# Substitutions in a minibinder against a Leptotrichia ImmA/IrrE peptidase

The target is an ImmA/IrrE family metallo-endopeptidase from Leptotrichia, possibly a single domain of it. Its site combines an exposed strand edge, flanked by acidic residues, with a largely hydrophobic helical surface.

Target sequence: MDKIKILGQTYNIIEKDMKNEEVIFGEIEYLTNTIIINKKMQEEKKKITLLHEVLHAIFSQLRLDEKINESENLISSLAESLYMFLNENKNFISF

Starting 87-residue minibinder: MSERDERRRRRRERERHRFTEEDHRRSGERMRERLREVFQSPEVQEKMARIRRRVARSGLDPMEALAELLADREFLEAYLREAPEFL

In silico complex, binder last:
């Protein structure tokens, strides 16, 4: 997957060697609508990271309550929980 | 924290945001058992079933359907009602 449509906007998805920082899983660049995934990660971590950055994109577009928009705990928990559900129920929605 | 500092912080987040190993570890360790319980909630299950039906009936791109689910305020509220500690 190299593109995704989020609430009417198209984001580019690229995998990139994240030089000098082994601890960075991914990032989102809002000015270019680009989601960057660390190329060296295991496939499961790439999928969780993709969901995580998609949530950031969604929250930035919706402009929810600031408490919600800025909650990394909420975003991480949603990304992980959704991944676990989809991984355990593969006939539900695949990505 | 002043309004100017808050605006600068929001601008930086709008330009770029990084997800790190520490972010992932903190959430994952806290969440495992709760994640299964939250997604068993009837409210959460109802929203999931709606998105599944849209994908099945319309051929909507699966990832676009997930984005619509995650953008649904009622879904987010149901999730946080079940697990307020994740906020």

Nothing here was measured; all structures and binding effects are computational predictions. Each trial was made on, and compared with, the best design so far, called the working design. Substitutions always refer to the binder.

## Trial 1: R52A

R52A improved predicted binding and entered the working design. Alanine in helix 3 packed against target F92, as arginine had. A small nonpolar side chain may suit this aromatic neighbour better than a long charged one.

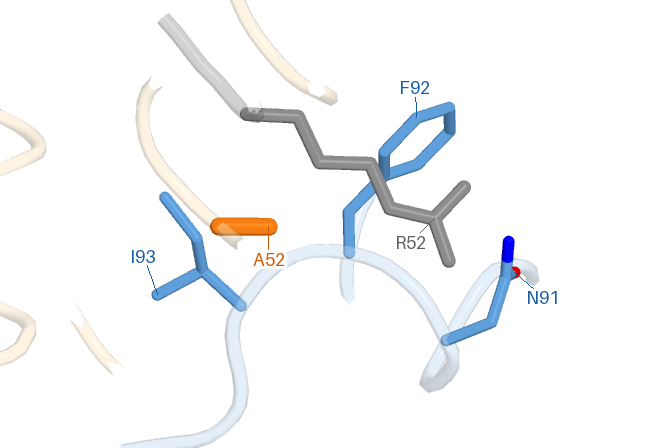
R52A near target N91, F92 and I93, with the old side chain gray, the new one orange and target residues blue. The close-ups each come from a single predicted structure, whose polar contacts are dashed; a bond that most other predictions lack is treated as absent in the text.

## Trial 2: R18Y

Predicted binding was reduced by R18Y. Tyrosine on the binder's strand still lay against target I24 and E27, but could not replace arginine's salt bridge to E27, which probably explains the cost.

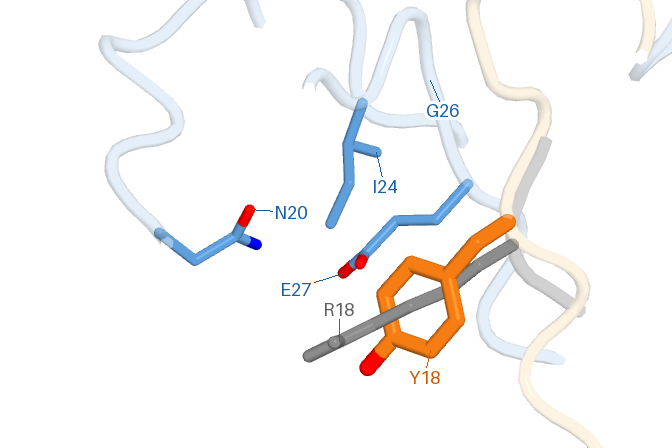
R18Y near target I24 and E27.

## Trial 3: R16Q, H24Q, E85D

Together, these greatly reduced predicted binding. On the strand, Q16 traded a salt bridge with target E27 for a hydrogen bond. In helix 5, the shorter D85 lost a hydrogen bond to target S71, while loop residue Q24 gained one to target E80. Their individual effects cannot be separated.

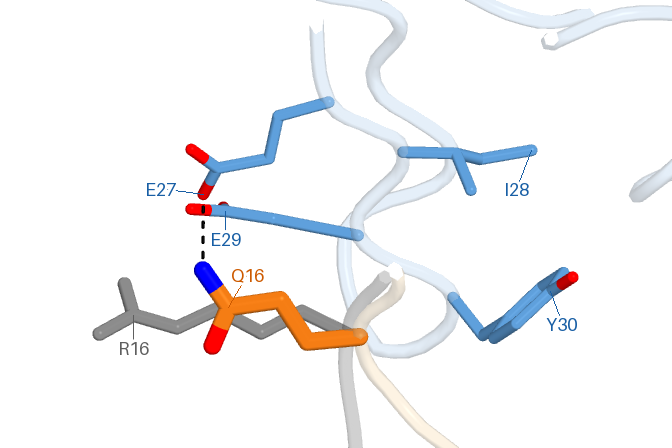
R16Q near target E27 and E29.

## Trial 4: F39I, Y79M, E85F

This combination reduced predicted binding. I39 in helix 2 no longer reached target L78. M79 in helix 5 only grazed that leucine and lost target F59, and F85 made no lasting contact. Thinner hydrophobic packing is one plausible cause.

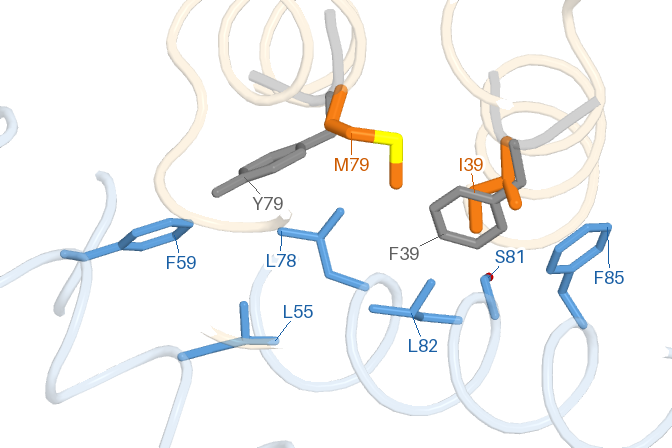
F39I and Y79M near target F59, L78 and L82.

## Trial 5: R18Y, Q45K, P62Y

Predicted binding was sharply reduced with this trio. Y18 again lacked the salt bridge to target E27, and K45 in helix 3 lost contact with target F92, although Y62 in helix 4 reached target L86. Since R18Y alone cost less, the other substitutions probably added to the loss.

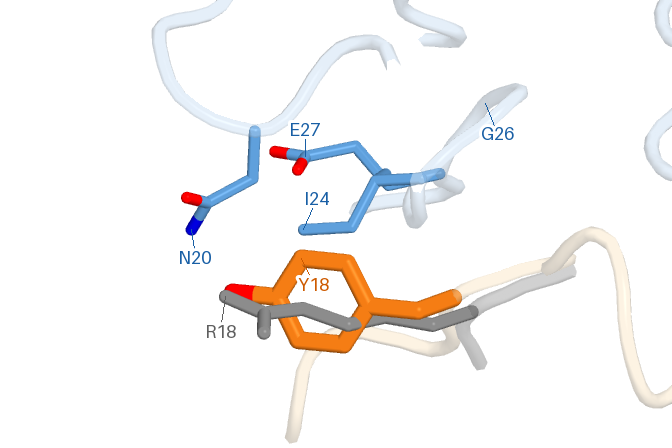
R18Y near target I24, G26 and E27.

## Trial 6: A56R

A56R reduced predicted binding. Neither residue at this helix 3 position touched the target consistently, so direct contacts do not explain the result.

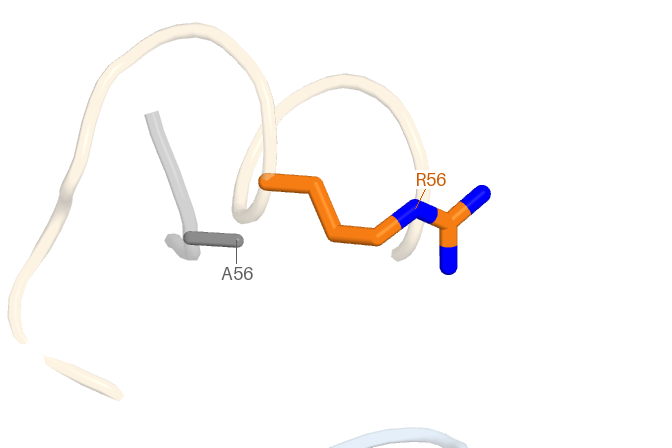
A56R, with no target residue close enough to draw.

## Trial 7: R18A, F39L, P62R

The set left predicted binding greatly reduced. A18 gave up the salt bridge to target E27 and most of its packing, while L39, like isoleucine earlier, fell short of target L78. R62 gained a hydrogen bond to the backbone of target S94, apparently too little to compensate.

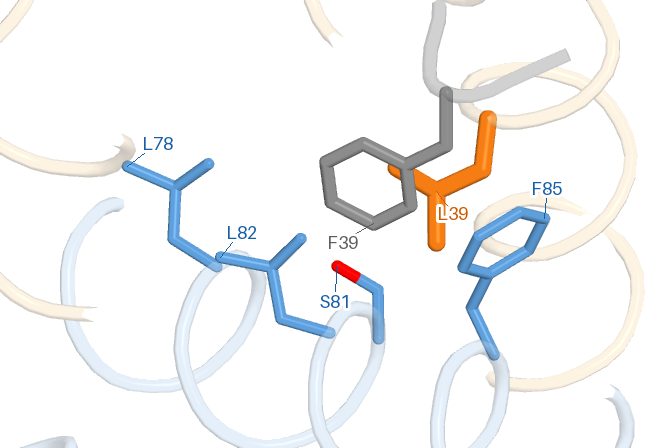
F39L near target L78, L82 and F85.

## Trial 8: D23K, H24I, E64I

Predicted binding was severely reduced, and no reliable complex was modelled. Beforehand, loop residues D23 and H24 had touched target E72 and F25, respectively, and E64 in helix 4 had hydrogen-bonded to the backbone of target K5. Without a trustworthy structure, the cause remains open.

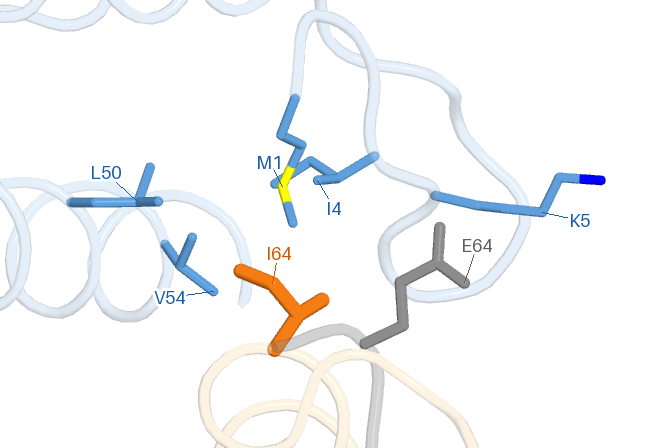
E64I near target I4 and K5.

## Trial 9: R14F, R18K, A71K

These substitutions strongly reduced predicted binding. F14 in helix 1 only brushed the target, and K71 in helix 4 added contact with target L62. K18 kept the positive charge yet lost the salt bridge to target E27, hinting that arginine's geometry matters, though lysine was not tested alone.

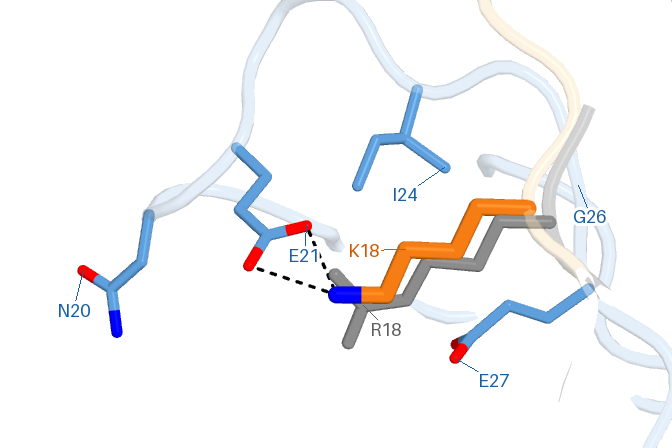
R18K near target I24 and E27.

## Trial 10: L80M

With L80M, predicted binding was much reduced. Leucine in helix 5 had packed against target I68, whereas methionine merely skimmed target L64 and I68. Binder Y79 also lost target F59, suggesting that the more flexible side chain loosened this patch.

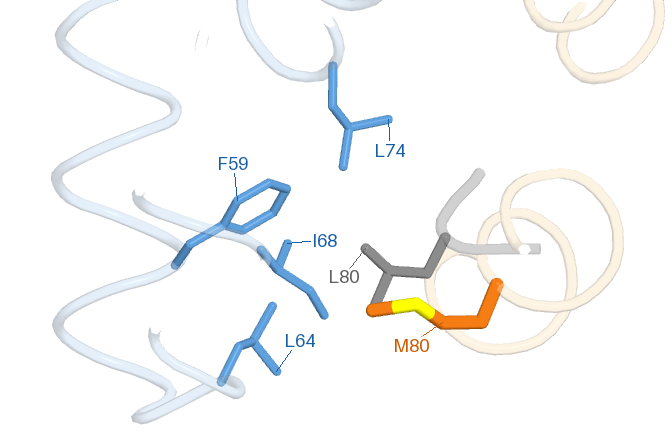
L80M near target F59, L64 and I68.

## Trial 11: F19Y, T20A, P84R

Predicted binding was greatly improved, and all three joined R52A in the working design. Y19 kept phenylalanine's backbone pairing with target F25 and G26 and its packing on target F25, T49 and H52, and now hydrogen-bonded to target S76, as its added hydroxyl allows. Its strand neighbour A20 exchanged a hydrogen bond to target E22 for packing on target I24. R84 in helix 5 only brushed target I68.

Elsewhere, binder R32 gained hydrogen bonds with target N73 and S77. No single substitution can be given the credit.

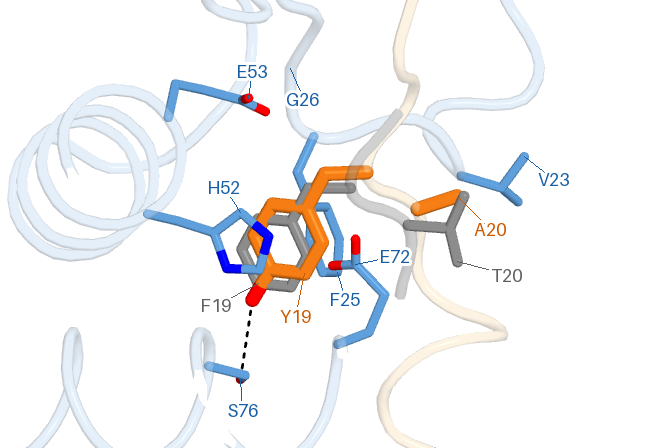
F19Y and T20A near target F25, H52 and S76.

## Trial 12: A56R

On the updated design, A56R greatly reduced predicted binding. Alanine now packed against target F92, whereas arginine only grazed target N91, and binder R32 lost target N73. Arginine's bulk may be awkward here, which could also fit the earlier loss.

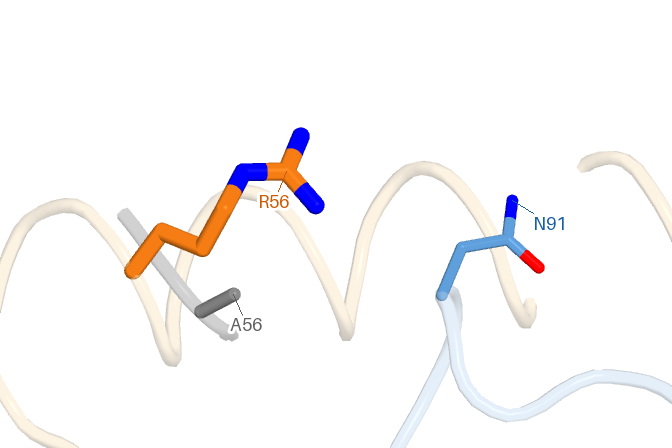
A56R near target N91, with the old binder overlaid on the new pose.

## Trial 13: R36Y

R36Y reduced predicted binding. Arginine in helix 2 had scarcely touched the target, while tyrosine packed on target M84 and F85 and hydrogen-bonded to target E88. However, binder R32 lost target N73 and its hydrogen bond to target S77, so the new contacts may have displaced more useful ones.

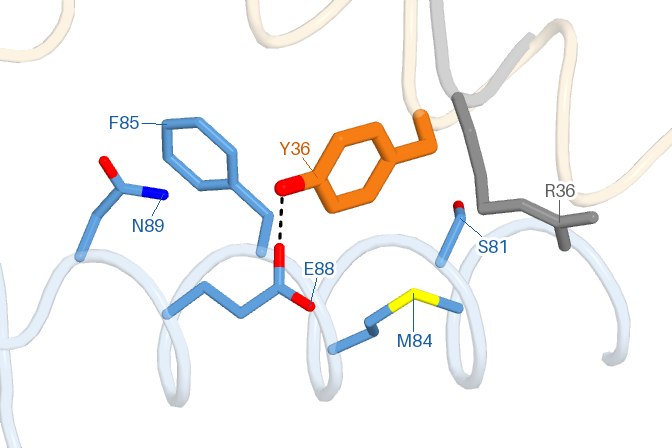
R36Y near target M84, F85 and E88, with the old binder overlaid.

## Trial 14: L80I

A large reduction in predicted binding followed L80I. Leucine had been packing on target L74, and isoleucine met target I68 instead. Together with the methionine result, this suggests that leucine's shape matters beyond its hydrophobicity.

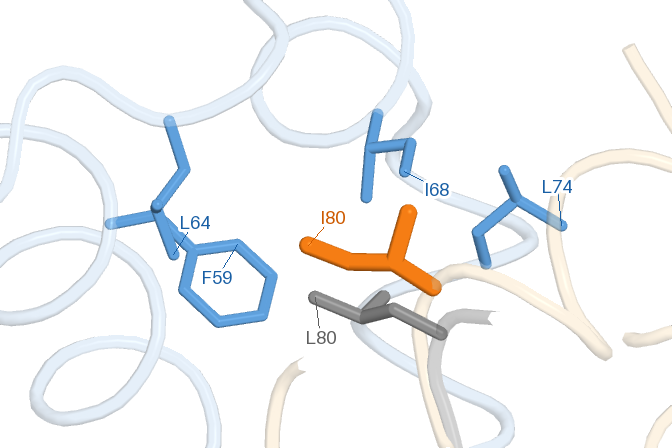
L80I near target I68 and L74.

## Trial 15: D23F

D23F markedly reduced predicted binding. Aspartate had touched target E72 despite their like charges, while phenylalanine found no stable partner. The binder shifted and lost backbone pairing with target I28 and Y30, so aspartate may help shape the loop following the strand.

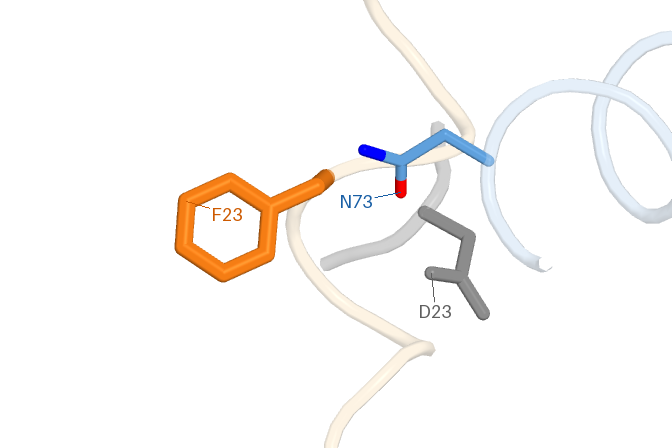
D23F near target N73, with the old binder overlaid.

## Trial 16: L87R

Predicted binding was heavily reduced by L87R. The terminal leucine had nestled against target K67, I68 and L74, a mostly nonpolar spot whose lysine would likely repel arginine. R87 held no contact, the binder moved, and its R16 lost a salt bridge to target E29.

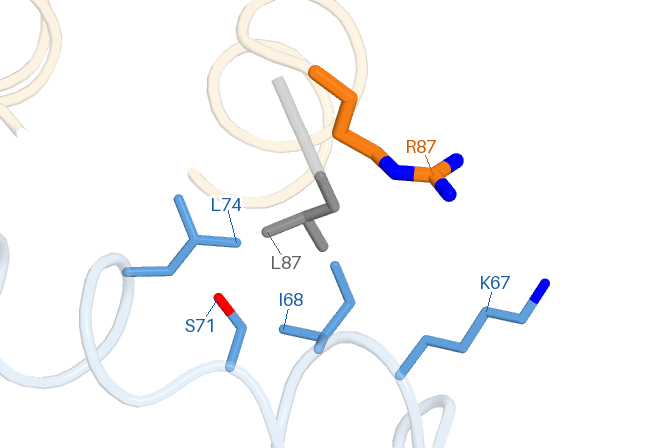
L87R near target K67, I68 and L74.

## Trial 17: R32E

Reversing this helix 2 charge greatly reduced predicted binding. Glutamate still touched target S77, but lost the hydrogen bonds with target N73 and S77 and sat close to target E80. Lost bonding and charge repulsion probably both contributed.

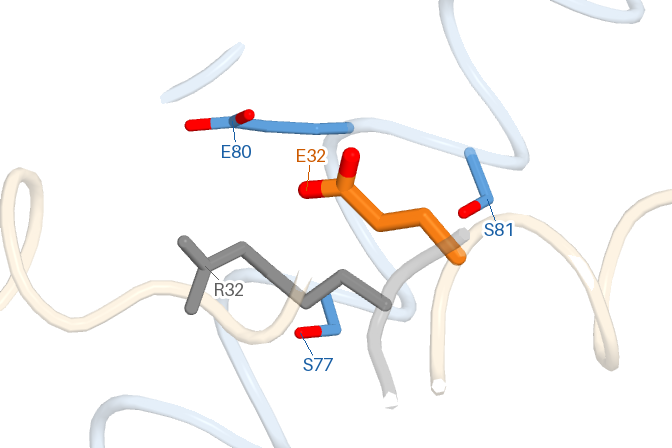
R32E near target S77 and E80, with the old binder overlaid.

## Trial 18: L35Y

L35Y left predicted binding far reduced. Leucine in helix 2 had packed on target L74 and S77; tyrosine instead met target S81, M84 and F85 and hydrogen-bonded to target E88. Binder Y19 lost its bond to target S76, suggesting that the ring disturbed the wider fit.

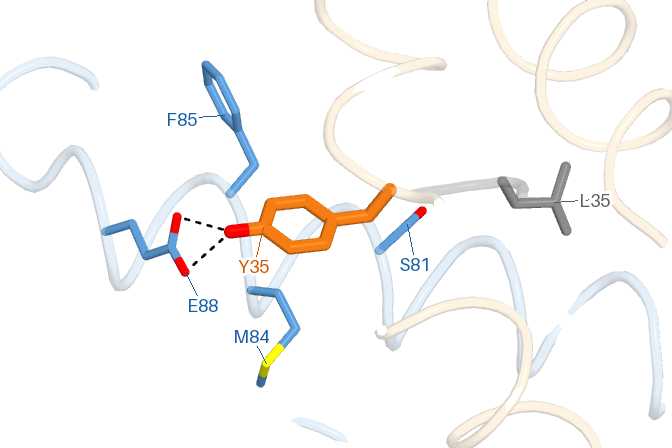
L35Y near target M84, F85 and E88, with the old binder overlaid.

## Trial 19: R4E, L35F, A56R

Combined, these strongly reduced predicted binding. Position 4 in helix 1 stayed clear of the target. F35 kept leucine's partners and added target L78, while R56 traded target F92 for a hydrogen bond to the backbone of target N91. A56R alone had been very costly, so the effect of L35F is uncertain.

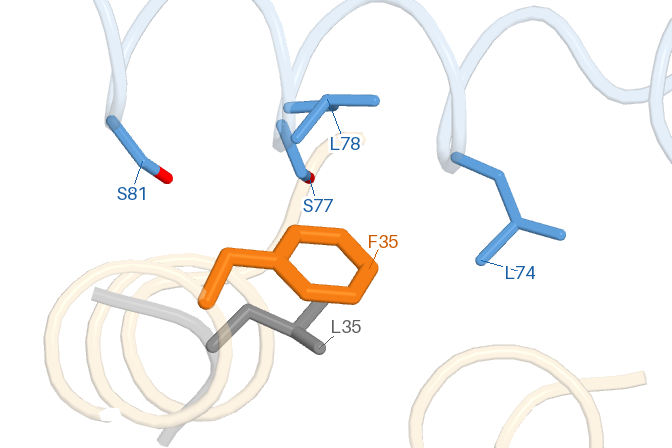
L35F near target L74, S77 and L78, with the old binder overlaid.

## The final design

The best design came from trial 11 and carried F19Y, T20A, R52A and P84R. Its interface was modelled with confidence, and predicted binding was greatly improved over the start.

Final sequence: MSERDERRRRRRERERHRYAEEDHRRSGERMRERLREVFQSPEVQEKMARIARRVARSGLDPMEALAELLADREFLEAYLREAREFL

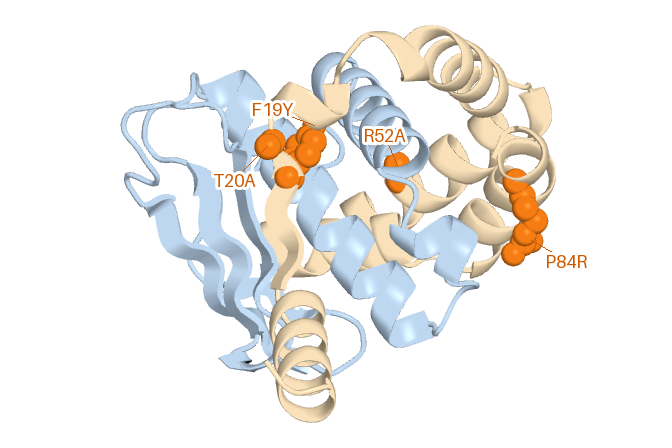
The final complex, with the target pale blue, the binder pale orange and the changed side chains as orange spheres.

## What this target wants from a binder

The predictions favor a binder strand paired with the target's edge around F25 to Y30. Binder R16 complements target E27 and E29, and arginine also looks preferable at binder position 18, although its salt bridge was absent from the final model. Binder Y19 combines aromatic packing with a hydrogen bond to target S76, and binder R32 suits the polar patch at target N73 and S77.

On the hydrophobic surface, the models favor leucine at binder positions 35, 80 and 87 around target L74, and alanine at binder positions 52 and 56 beside target F92. Less certainly, they favor binder F39 and Y79, whose rings reach target L78.

They argue against arginine at binder positions 52, 56 and 87, glutamate at 32, phenylalanine at 23, and tyrosine at 18, 35 or 36. Extra local contacts did not guarantee better predicted binding, so each substitution should be judged across the whole interface.